Mutations in a minibinder against a Polaromonas histidine kinase

A tryptophan on a β-strand, with aliphatic side chains and lysines nearby, is the most distinctive residue of this site. The target is a histidine kinase from an unclassified Polaromonas, possibly a single domain of it, and the binder has 66 residues. All structures and binding outcomes are computed, not measured.

Target sequence: MKKLLQVLVFGLAALSFNMTAMAAGEQGSAAEATALVKKAIAYIKANGREKAFAEFSNPNGPFRDRDLYMTTVDTEGKMLAHGVNPKLVGKSLIELKDIDGKYFVKEYVDLAKTKGNGWVDFKWPNPITKVVQQKSMYVEKMDDLVVGCGIYK

Starting binder: SLLRRVREKIEASRQMFRALYGDDADDDIEIVLRLTRDDDGVLYVTIYFYYEGDELQVSRIRVDED

Predicted starting complex, target first:
Amino acid sequence: MKKLLQVLVFGLAALSFNMTAMAAGEQGSAAEATALVKKAIAYIKANGREKAFAEFSNPNGPFRDRDLYMTTVDTEGKMLAHGVNPKLVGKSLIELKDIDGKYFVKEYVDLAKTKGNGWVDFKWPNPITKVVQQKSMYVEKMDDLVVGCGIYK
Amino acid sequence: SLLRRVREKIEASRQMFRALYGDDADDDIEIVLRLTRDDDGVLYVTIYFYYEGDELQVSRIRVDED
């Protein structure tokens, strides 16, 4: 009787794991991501690049909203602003691969240069949960900049 | 196999961390593996990466594959 109860308790404990799940209210939409990119481009035009990149890279700034944040690279793939990880600024990321081996920076830079704007899919950590998830990022070219914001699926 | 898939994800993550945080990232990032189950009962190997005590990244690999 004691061994059977111990097995049931041990078995229940082994089966009862929970994963952190993001609340539905914390996910940005595709429309919100697109709107944030257009807001960011307008902000660059109104305030200049230096102020804009500082605001885009501010983790508590006006360009952070739930799981939405800005990514800005030049047309060579150099990170100029990042809303989650400012340590990326100044790094050439054109050869960076996601965990599935996709050269996603090269891909969205090429898309922006050839089509002006569009969506690219890759894997990246969600800034709220830290879980690597499928991400769809909207990018838009502005002069020598590629301004982007992604959503997590 | 499960072991191979886990090693490949760890190595892909280490390559990314070296690109993002420098060549010393291998020594500075702690890796913890756990067996976890989601709300639908699906079983995973969950890989936690910590940098300076902070949770940097979480990756999940399904045990039942595909």
């Amino acid at each position: 009787m004691k061994k059977l109860l111990q097995v049931l308790v041990f078995g229940l404990a082994a089966l009862s794991f929970n994963m952190t799940a993001m609340a539905a209210g914390e996910q940005g939409s595709a429309a919100e991501a697109t709107a944030l990119v257009k807001k960011a481009i307008a902000y660059i035009k109104a305030n200049g690049r230096e102020k804009a990149f500082a605001e885009f890279s501010n983790p508590n700034g006006p360009f952070r909203d739930r799981d939405l944040y800005m990514t800005t690279v030049d047309t060579e793939g150099k990170m100029l602003a990042h809303g989650v990880n400012p340590k990326l600024v100044g790094k050439s990321l054109i050869e960076l691969k996601d965990i599935d081996g996709k050269y996603f920076v090269k891909e969205y830079v090429d898309l922006a240069k050839t089509k002006g704007n569009g969506w690219v899919d890759f894997k990246w950590p969600n800034p709220i949960t830290k879980v690597v998830q499928q991400k769809s990022m909207y990018v838009e070219k502005m002069d020598d900049l590629v301004v982007g914001c992604g959503i997590y699926k | 196999s499960l072991l191979r898939r886990v090693r490949e994800k760890i190595e892909a993550s280490r390559q990314m961390f070296r690109a993002l945080y420098g060549d010393d990232a291998d020594d500075d990032i702690e890796i913890v593996l756990r067996l976890t189950r989601d709300d639908d009962g699906v079983l995973y190997v969950t890989i936690y990466f910590y940098y300076e005590g902070d949770e940097l990244q979480v990756s999940r690999i399904r045990v039942d594959e595909d």

The starting binder uses its first helix and third strand. On the helix, K9 and A12 lie against target I99, and K9 forms a salt bridge with target D100. M16 and L20 meet target W124, L20 also reaches target L88, and Y21 hydrogen-bonds to target N85. On the strand, V58 makes backbone hydrogen bonds with target K130 and V132. Each design is compared with the parent sequence, the best one up to that point, and all mutations are in the binder.

Design 1. The D39P variant is predicted to be an equivalent binder. The loop aspartate has no steady target contact, and the proline only grazes target F17. The pose shifts and binder E52 gains a salt bridge with target K87, without net benefit. The parent sequence is unchanged.

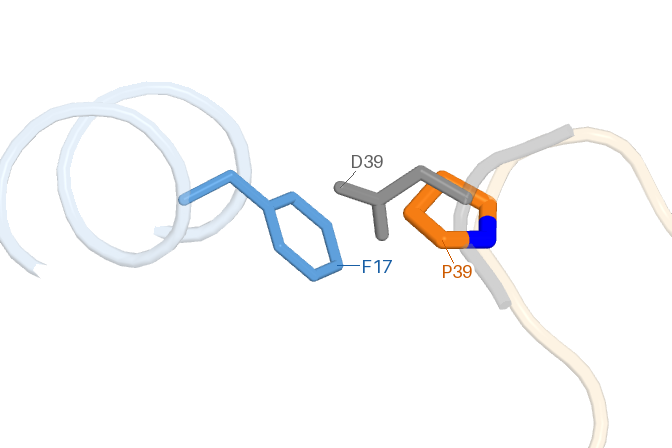
D39P near target F17, with the old binder laid onto the new pose; in close-ups the old side chain is gray, the new one orange and target residues blue. Only one of the repeated predictions is pictured each time, with dashes for its possible hydrogen bonds; some don't hold up in repeat predictions, and the text doesn't count them.

Design 2. Carrying R34A, L35F and R60M, the binder is predicted to bind worse than the parent sequence. R34 and L35, on the first strand, have no steady target contact, and R60, on the third, just brushes target V131. The variant cannot be placed with confidence, and these sparse contacts do not explain why. It is set aside.

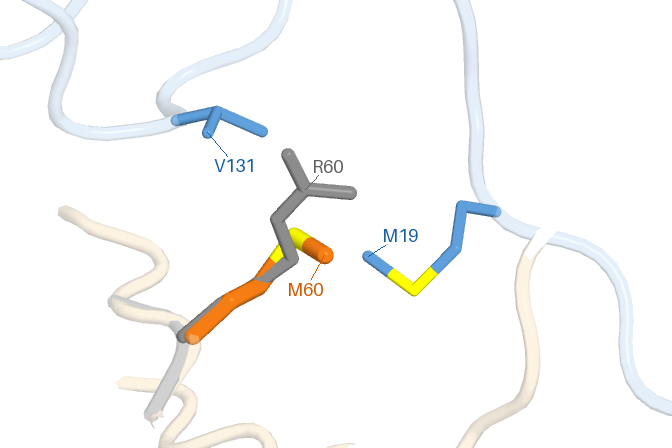
R60M with target M19 and V131, the variant laid onto the earlier pose.

Design 3. With L20F, the modelled binding is likely looser than that of the parent sequence. The helix leucine rests against target L88 and W124, whereas the phenylalanine variant has no reliable pose. A rigid aromatic ring may fit this hydrophobic spot less well than an aliphatic chain. L20 stays.

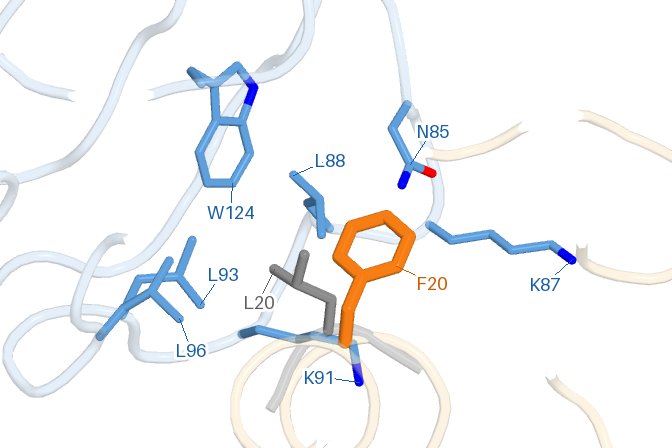
L20F amid target N85, K87, L88, K91, L93, L96 and W124, the variant laid onto the earlier pose.

Design 4. Compared with the parent sequence, the L35K, Q57M, R60A variant ranks about equally for predicted binding. Methionine at 57 lies against target P125 and V132, as glutamine does. In a shifted pose, K35 skims target F10, G11 and L12, A60 meets target F17, and binder M16 gains target D98. These extra nonbonded contacts bring no net advantage, and the mutations are not kept.

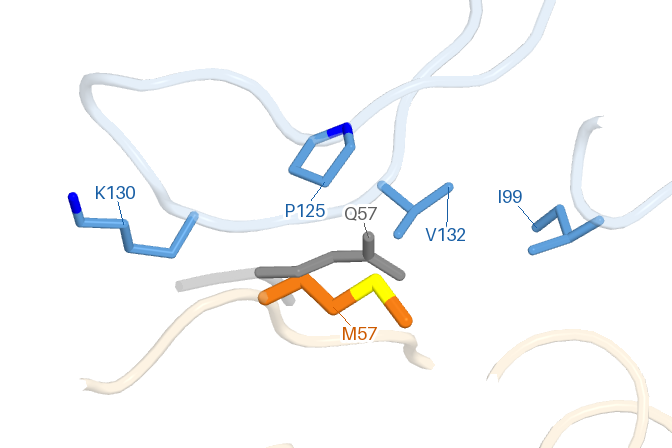
Q57M with target I99, P125, K130 and V132.

Design 5. The effect of Y21E on predicted binding is strongly favorable. At the end of the first helix, the tyrosine's hydrogen bond to target N85 gives way to a salt bridge between glutamate and target K87. The pose shifts: binder M16 gains target I99, and the backbones of A19 and L20 hydrogen-bond to target K91 and N85, respectively. On the third strand, Q57 gives up its packing against target P125 and V132 and takes over from V58 in backbone pairing with the target. Since a salt bridge to K87 brings no gain in design 1, the benefit probably reflects this reseating as well as the charge pair. This variant becomes the parent sequence.

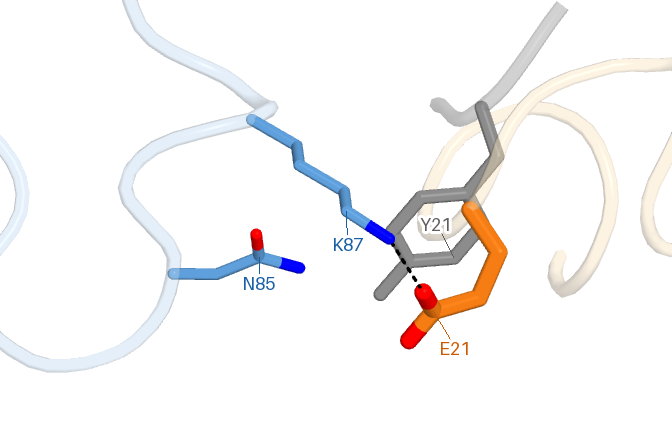
Y21E with target N85 and K87.

Design 6. For predicted binding to the target, L20M, E55L and Q57R together are very harmful. In the parent sequence, L20 bonds to target N85 through its backbone and contacts target L88 and W124. E55 grazes target K130, while Q57 pairs with the backbone of target K130 and V132 and rests on V131. No dependable pose emerges, and this design alone cannot assign the loss to one mutation. It is dropped.

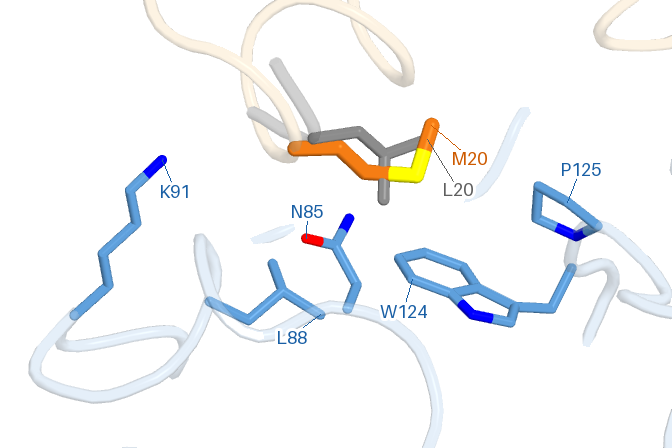
L20M with target N85, L88, K91, W124 and P125, the variant laid onto the earlier pose.

Design 7. The R7E, R14L, Q15N variant is predicted to be a severely impaired binder. All three positions lie on the first helix, where only Q15 reaches the target, lightly, at K97. The variant has no trustworthy pose. Removing the arginines makes the helix more negative, which might matter near target D98 and D100, but the contacts do not establish a cause. The parent sequence stands.

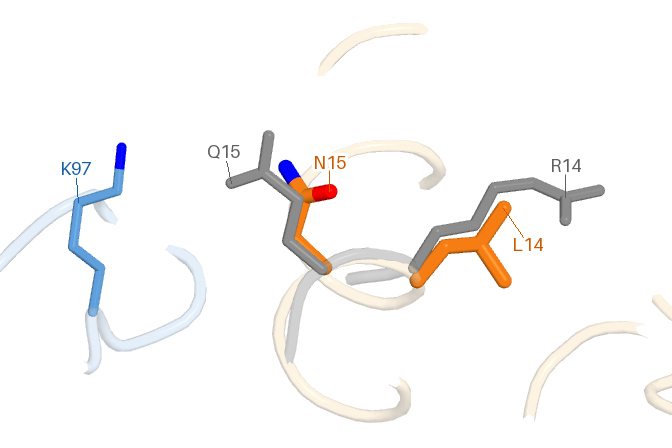
Q15N and R14L near target K97, the variant laid onto the earlier pose.

Design 8. Carrying A19V, L20M and Q57R, the binder is predicted to bind better than the parent sequence. V19 keeps the backbone hydrogen bond to target K91, and its larger side chain now reaches target L96. M20 keeps the backbone bond to target N85 and the contact with W124, while trading L88 for P125. R57 reproduces the glutamine's strand pairing and its contact with target V131. Fuller hydrophobic packing along the helix is a plausible reason, although no mutation is isolated. All three pass into the new parent sequence.

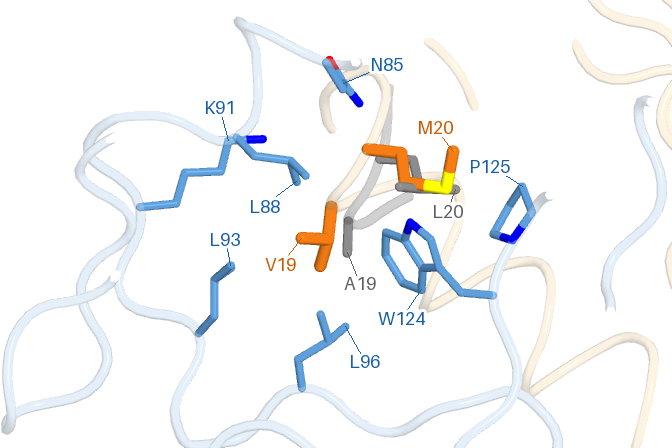
L20M and A19V with target N85, L88, K91, L93, L96, W124 and P125.

Design 9. With E55L, the modelled binding is likely much looser than that of the parent sequence. The glutamate, on the third strand, makes only slight contact with target K130, yet the leucine variant has no confident placement. An acid near that lysine may help electrostatically, or it may support the binder's own strand. The result also makes E55L the likely liability in design 6, whose other mutations are present in the parent sequence. E55 stays.

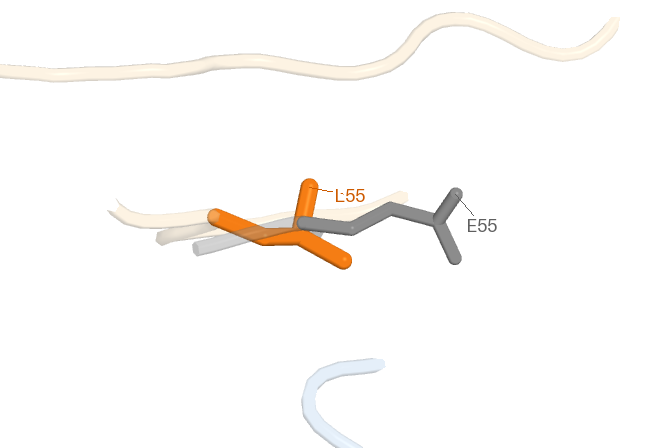
E55L, with no target residue close enough to be drawn.

Design 10. Against the parent sequence, the Y44H variant ranks far lower for predicted binding. Y44, on the second strand, has no steady target contact, and the histidine variant cannot be positioned reliably. The interface offers no explanation, though the smaller, more polar ring may support the binder's fold less well. Y44 is retained.

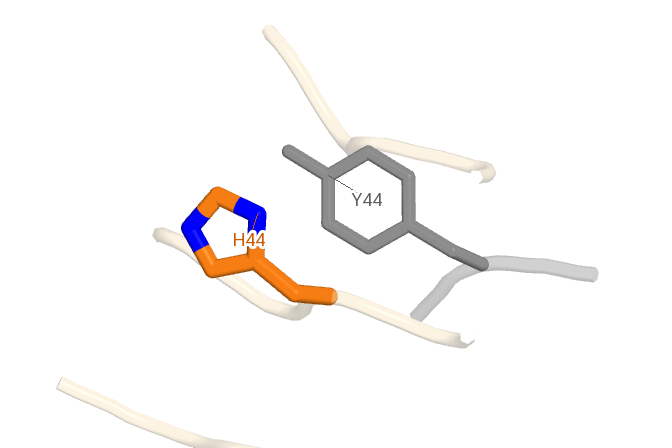
Y44H, the variant laid onto the earlier pose, with no target residue close enough to be drawn.

Design 11. The effect of D40R on predicted binding is strongly detrimental. This loop aspartate makes no lasting target contact, and the arginine variant yields no convincing pose. Charge reversal could disturb the loop or be unfavorable near a lysine-rich site, but neither idea follows from the contacts. D40 is retained.

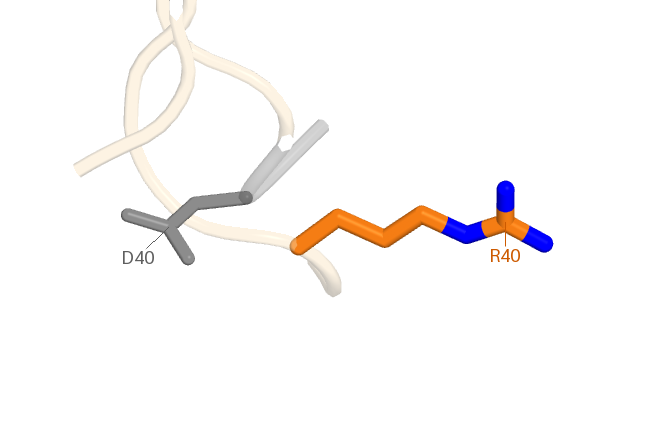
D40R, the variant laid onto the earlier pose, with no target residue close enough to be drawn.

Design 12. For predicted binding, D24G, I31T and V42I together are very harmful. They lie on the second helix, first strand and second strand, respectively, and none holds a target contact before or after mutation. The loss is therefore unexplained at the interface and may arise within the binder. None is carried forward.

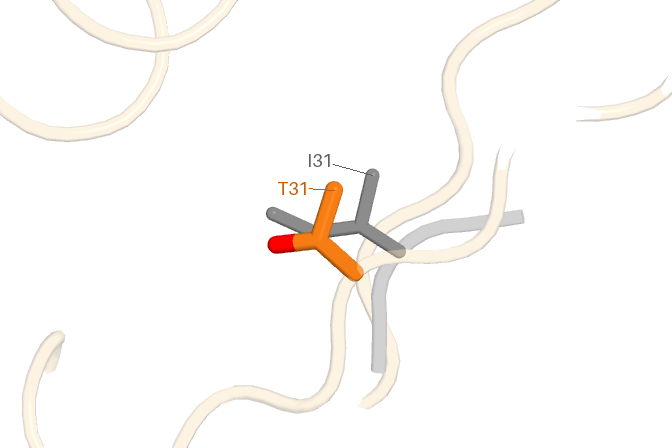
I31T, with no target residue close enough to be drawn.

Design 13. The D54E variant is predicted to be a greatly impaired binder. The aspartate, on the third strand, has no steady target contact, whereas the longer glutamate just reaches target K130. Elsewhere, binder K9 loses its packing against target I99. Charge is conserved, so side-chain length or local geometry seems to matter, although these small contact changes hardly account for so large a loss. D54 stays.

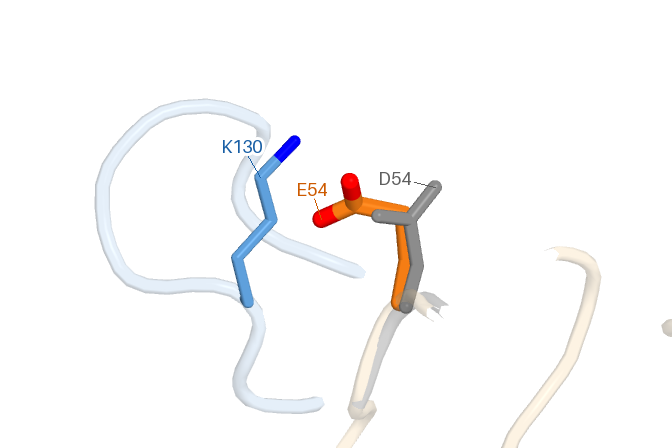
D54E with target K130.

Design 14. Carrying D26E, D54E and I61V, the binder is predicted to bind far worse than the parent sequence. None of the original residues, D26 on the second helix or D54 and I61 on the third strand, touches the target steadily, and the variant's pose is uncertain. D54E alone causes a large loss in design 13 and may suffice here. The parent sequence is unchanged.

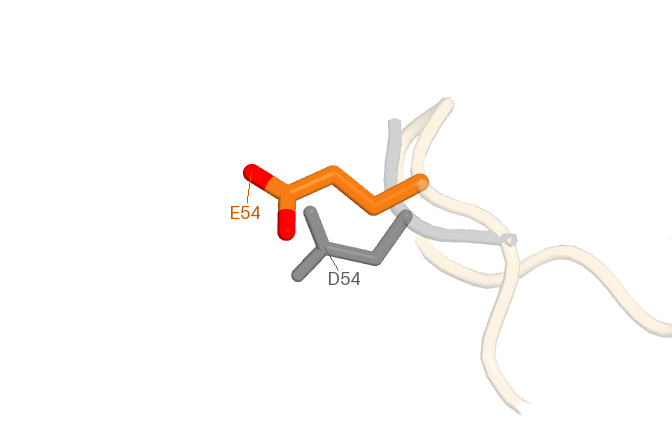
D54E, the variant laid onto the earlier pose, with no target residue close enough to be drawn.

Design 15. With E55F, R57M and S59A, the modelled binding is likely much looser than that of the parent sequence. F55 lies against target K130, and A59 meets target V132 where serine only brushes target I99. M57 contacts target P125 and V132 but lacks the arginine's backbone pairing. In the shifted pose, binder Q15 hydrogen-bonds to the backbone of target E95. M16 exchanges target I99 and P125 for L96, and M20 regains target L88 but loses its bond to N85. The new contacts apparently do not make up for the lost backbone bonds, and removing E55 may contribute, as in design 9. The variant is discarded.

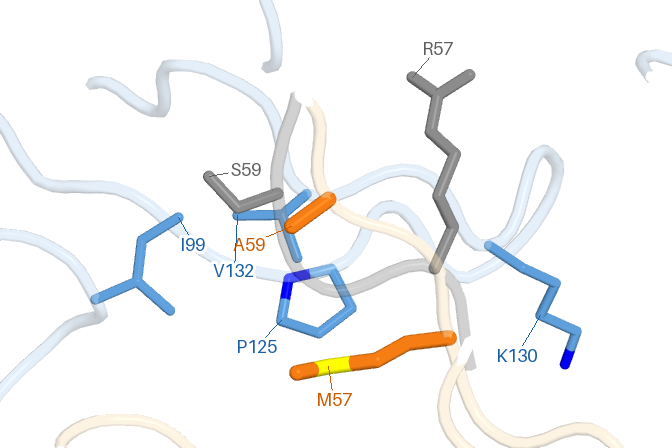
R57M and S59A with target I99, P125, K130 and V132, the old binder laid onto the new pose.

Design 16. Relative to the parent sequence, the G22A, R57I, V58L variant ranks far lower for predicted binding. The loop residue G22 grazes target K91, R57 pairs with the target strand, and V58 lightly touches target I99 and V132. None of their replacements holds a contact. The pose shifts, breaking the salt bridge from binder E21 to target K87 and pulling binder L56 off target P125 and K130. A new contact between binder V32 and target V131 seems a poor substitute. The mutations are not kept.

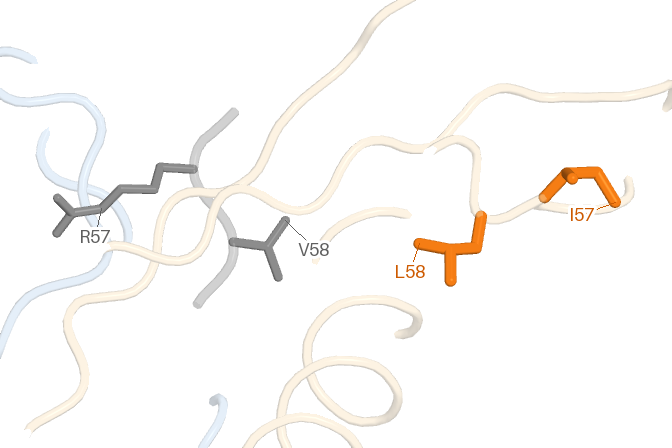
R57I and V58L, the old binder laid onto the new pose, with no target residue close enough to be drawn.

Design 17. The combined effect of A12G, M16F and L56F on predicted binding is strongly detrimental. In the parent sequence, A12 rests on target I99, M16 spans target I99, W124 and P125, and L56 contacts target P125 and K130 through V132. The variant has no reliable pose. Glycine removes a methyl contact and can destabilize a helix, and the phenylalanines may crowd the interface, but their effects cannot be separated. The parent sequence stands.

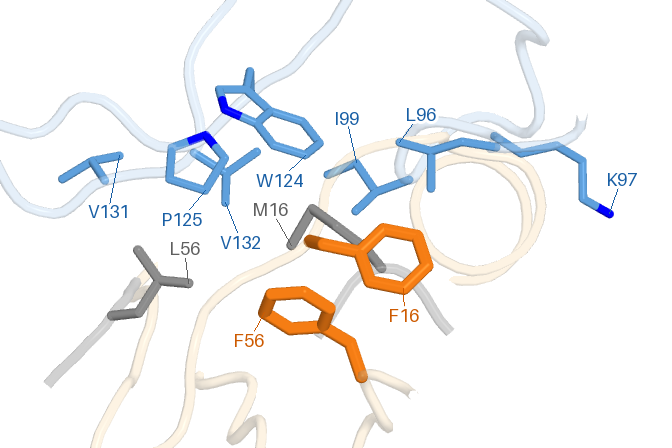
L56F and M16F with target L96, K97, I99, W124, P125, V131 and V132, the variant laid onto the earlier pose.

The best binder overall is design 8, which carries A19V, L20M, Y21E and Q57R. Its modelled interface is confident, and its predicted binding is far better than that of the starting binder.

Final binder: SLLRRVREKIEASRQMFRVMEGDDADDDIEIVLRLTRDDDGVLYVTIYFYYEGDELRVSRIRVDED

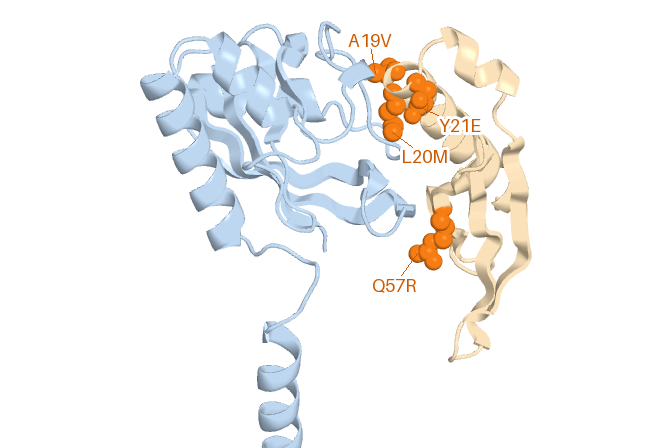
The whole final complex, with the target pale blue, the binder pale orange and the side chains that differ from the start as orange spheres.

For this target, the predictions favor a helix that lays aliphatic side chains across the hydrophobic surface, with complementary charges at either end. A12 and M16 cover target I99, M16 and M20 cover target W124 and P125, and V19 reaches target L96. K9 pairs with target D100 and also bonds to the backbone of I99. At the other end, an acid at 21 pairs with target K87, the most clearly supported gain, while the backbone at 19 and 20 bonds to target K91 and N85.

The predictions also favor a strand paired with target K130 through V132, with leucine at 56 for packing and backbone hydrogen bonds from position 57. Glutamine and arginine both support that pairing, whereas the variants with methionine or isoleucine there lack it. The computed results argue against phenylalanine at 20, a hydrophobic residue at 55 and a longer acid at 54, and less directly against aromatic rings at 16 and 56. They also favor keeping D40 and Y44, which appear to matter without any steady contact with the target.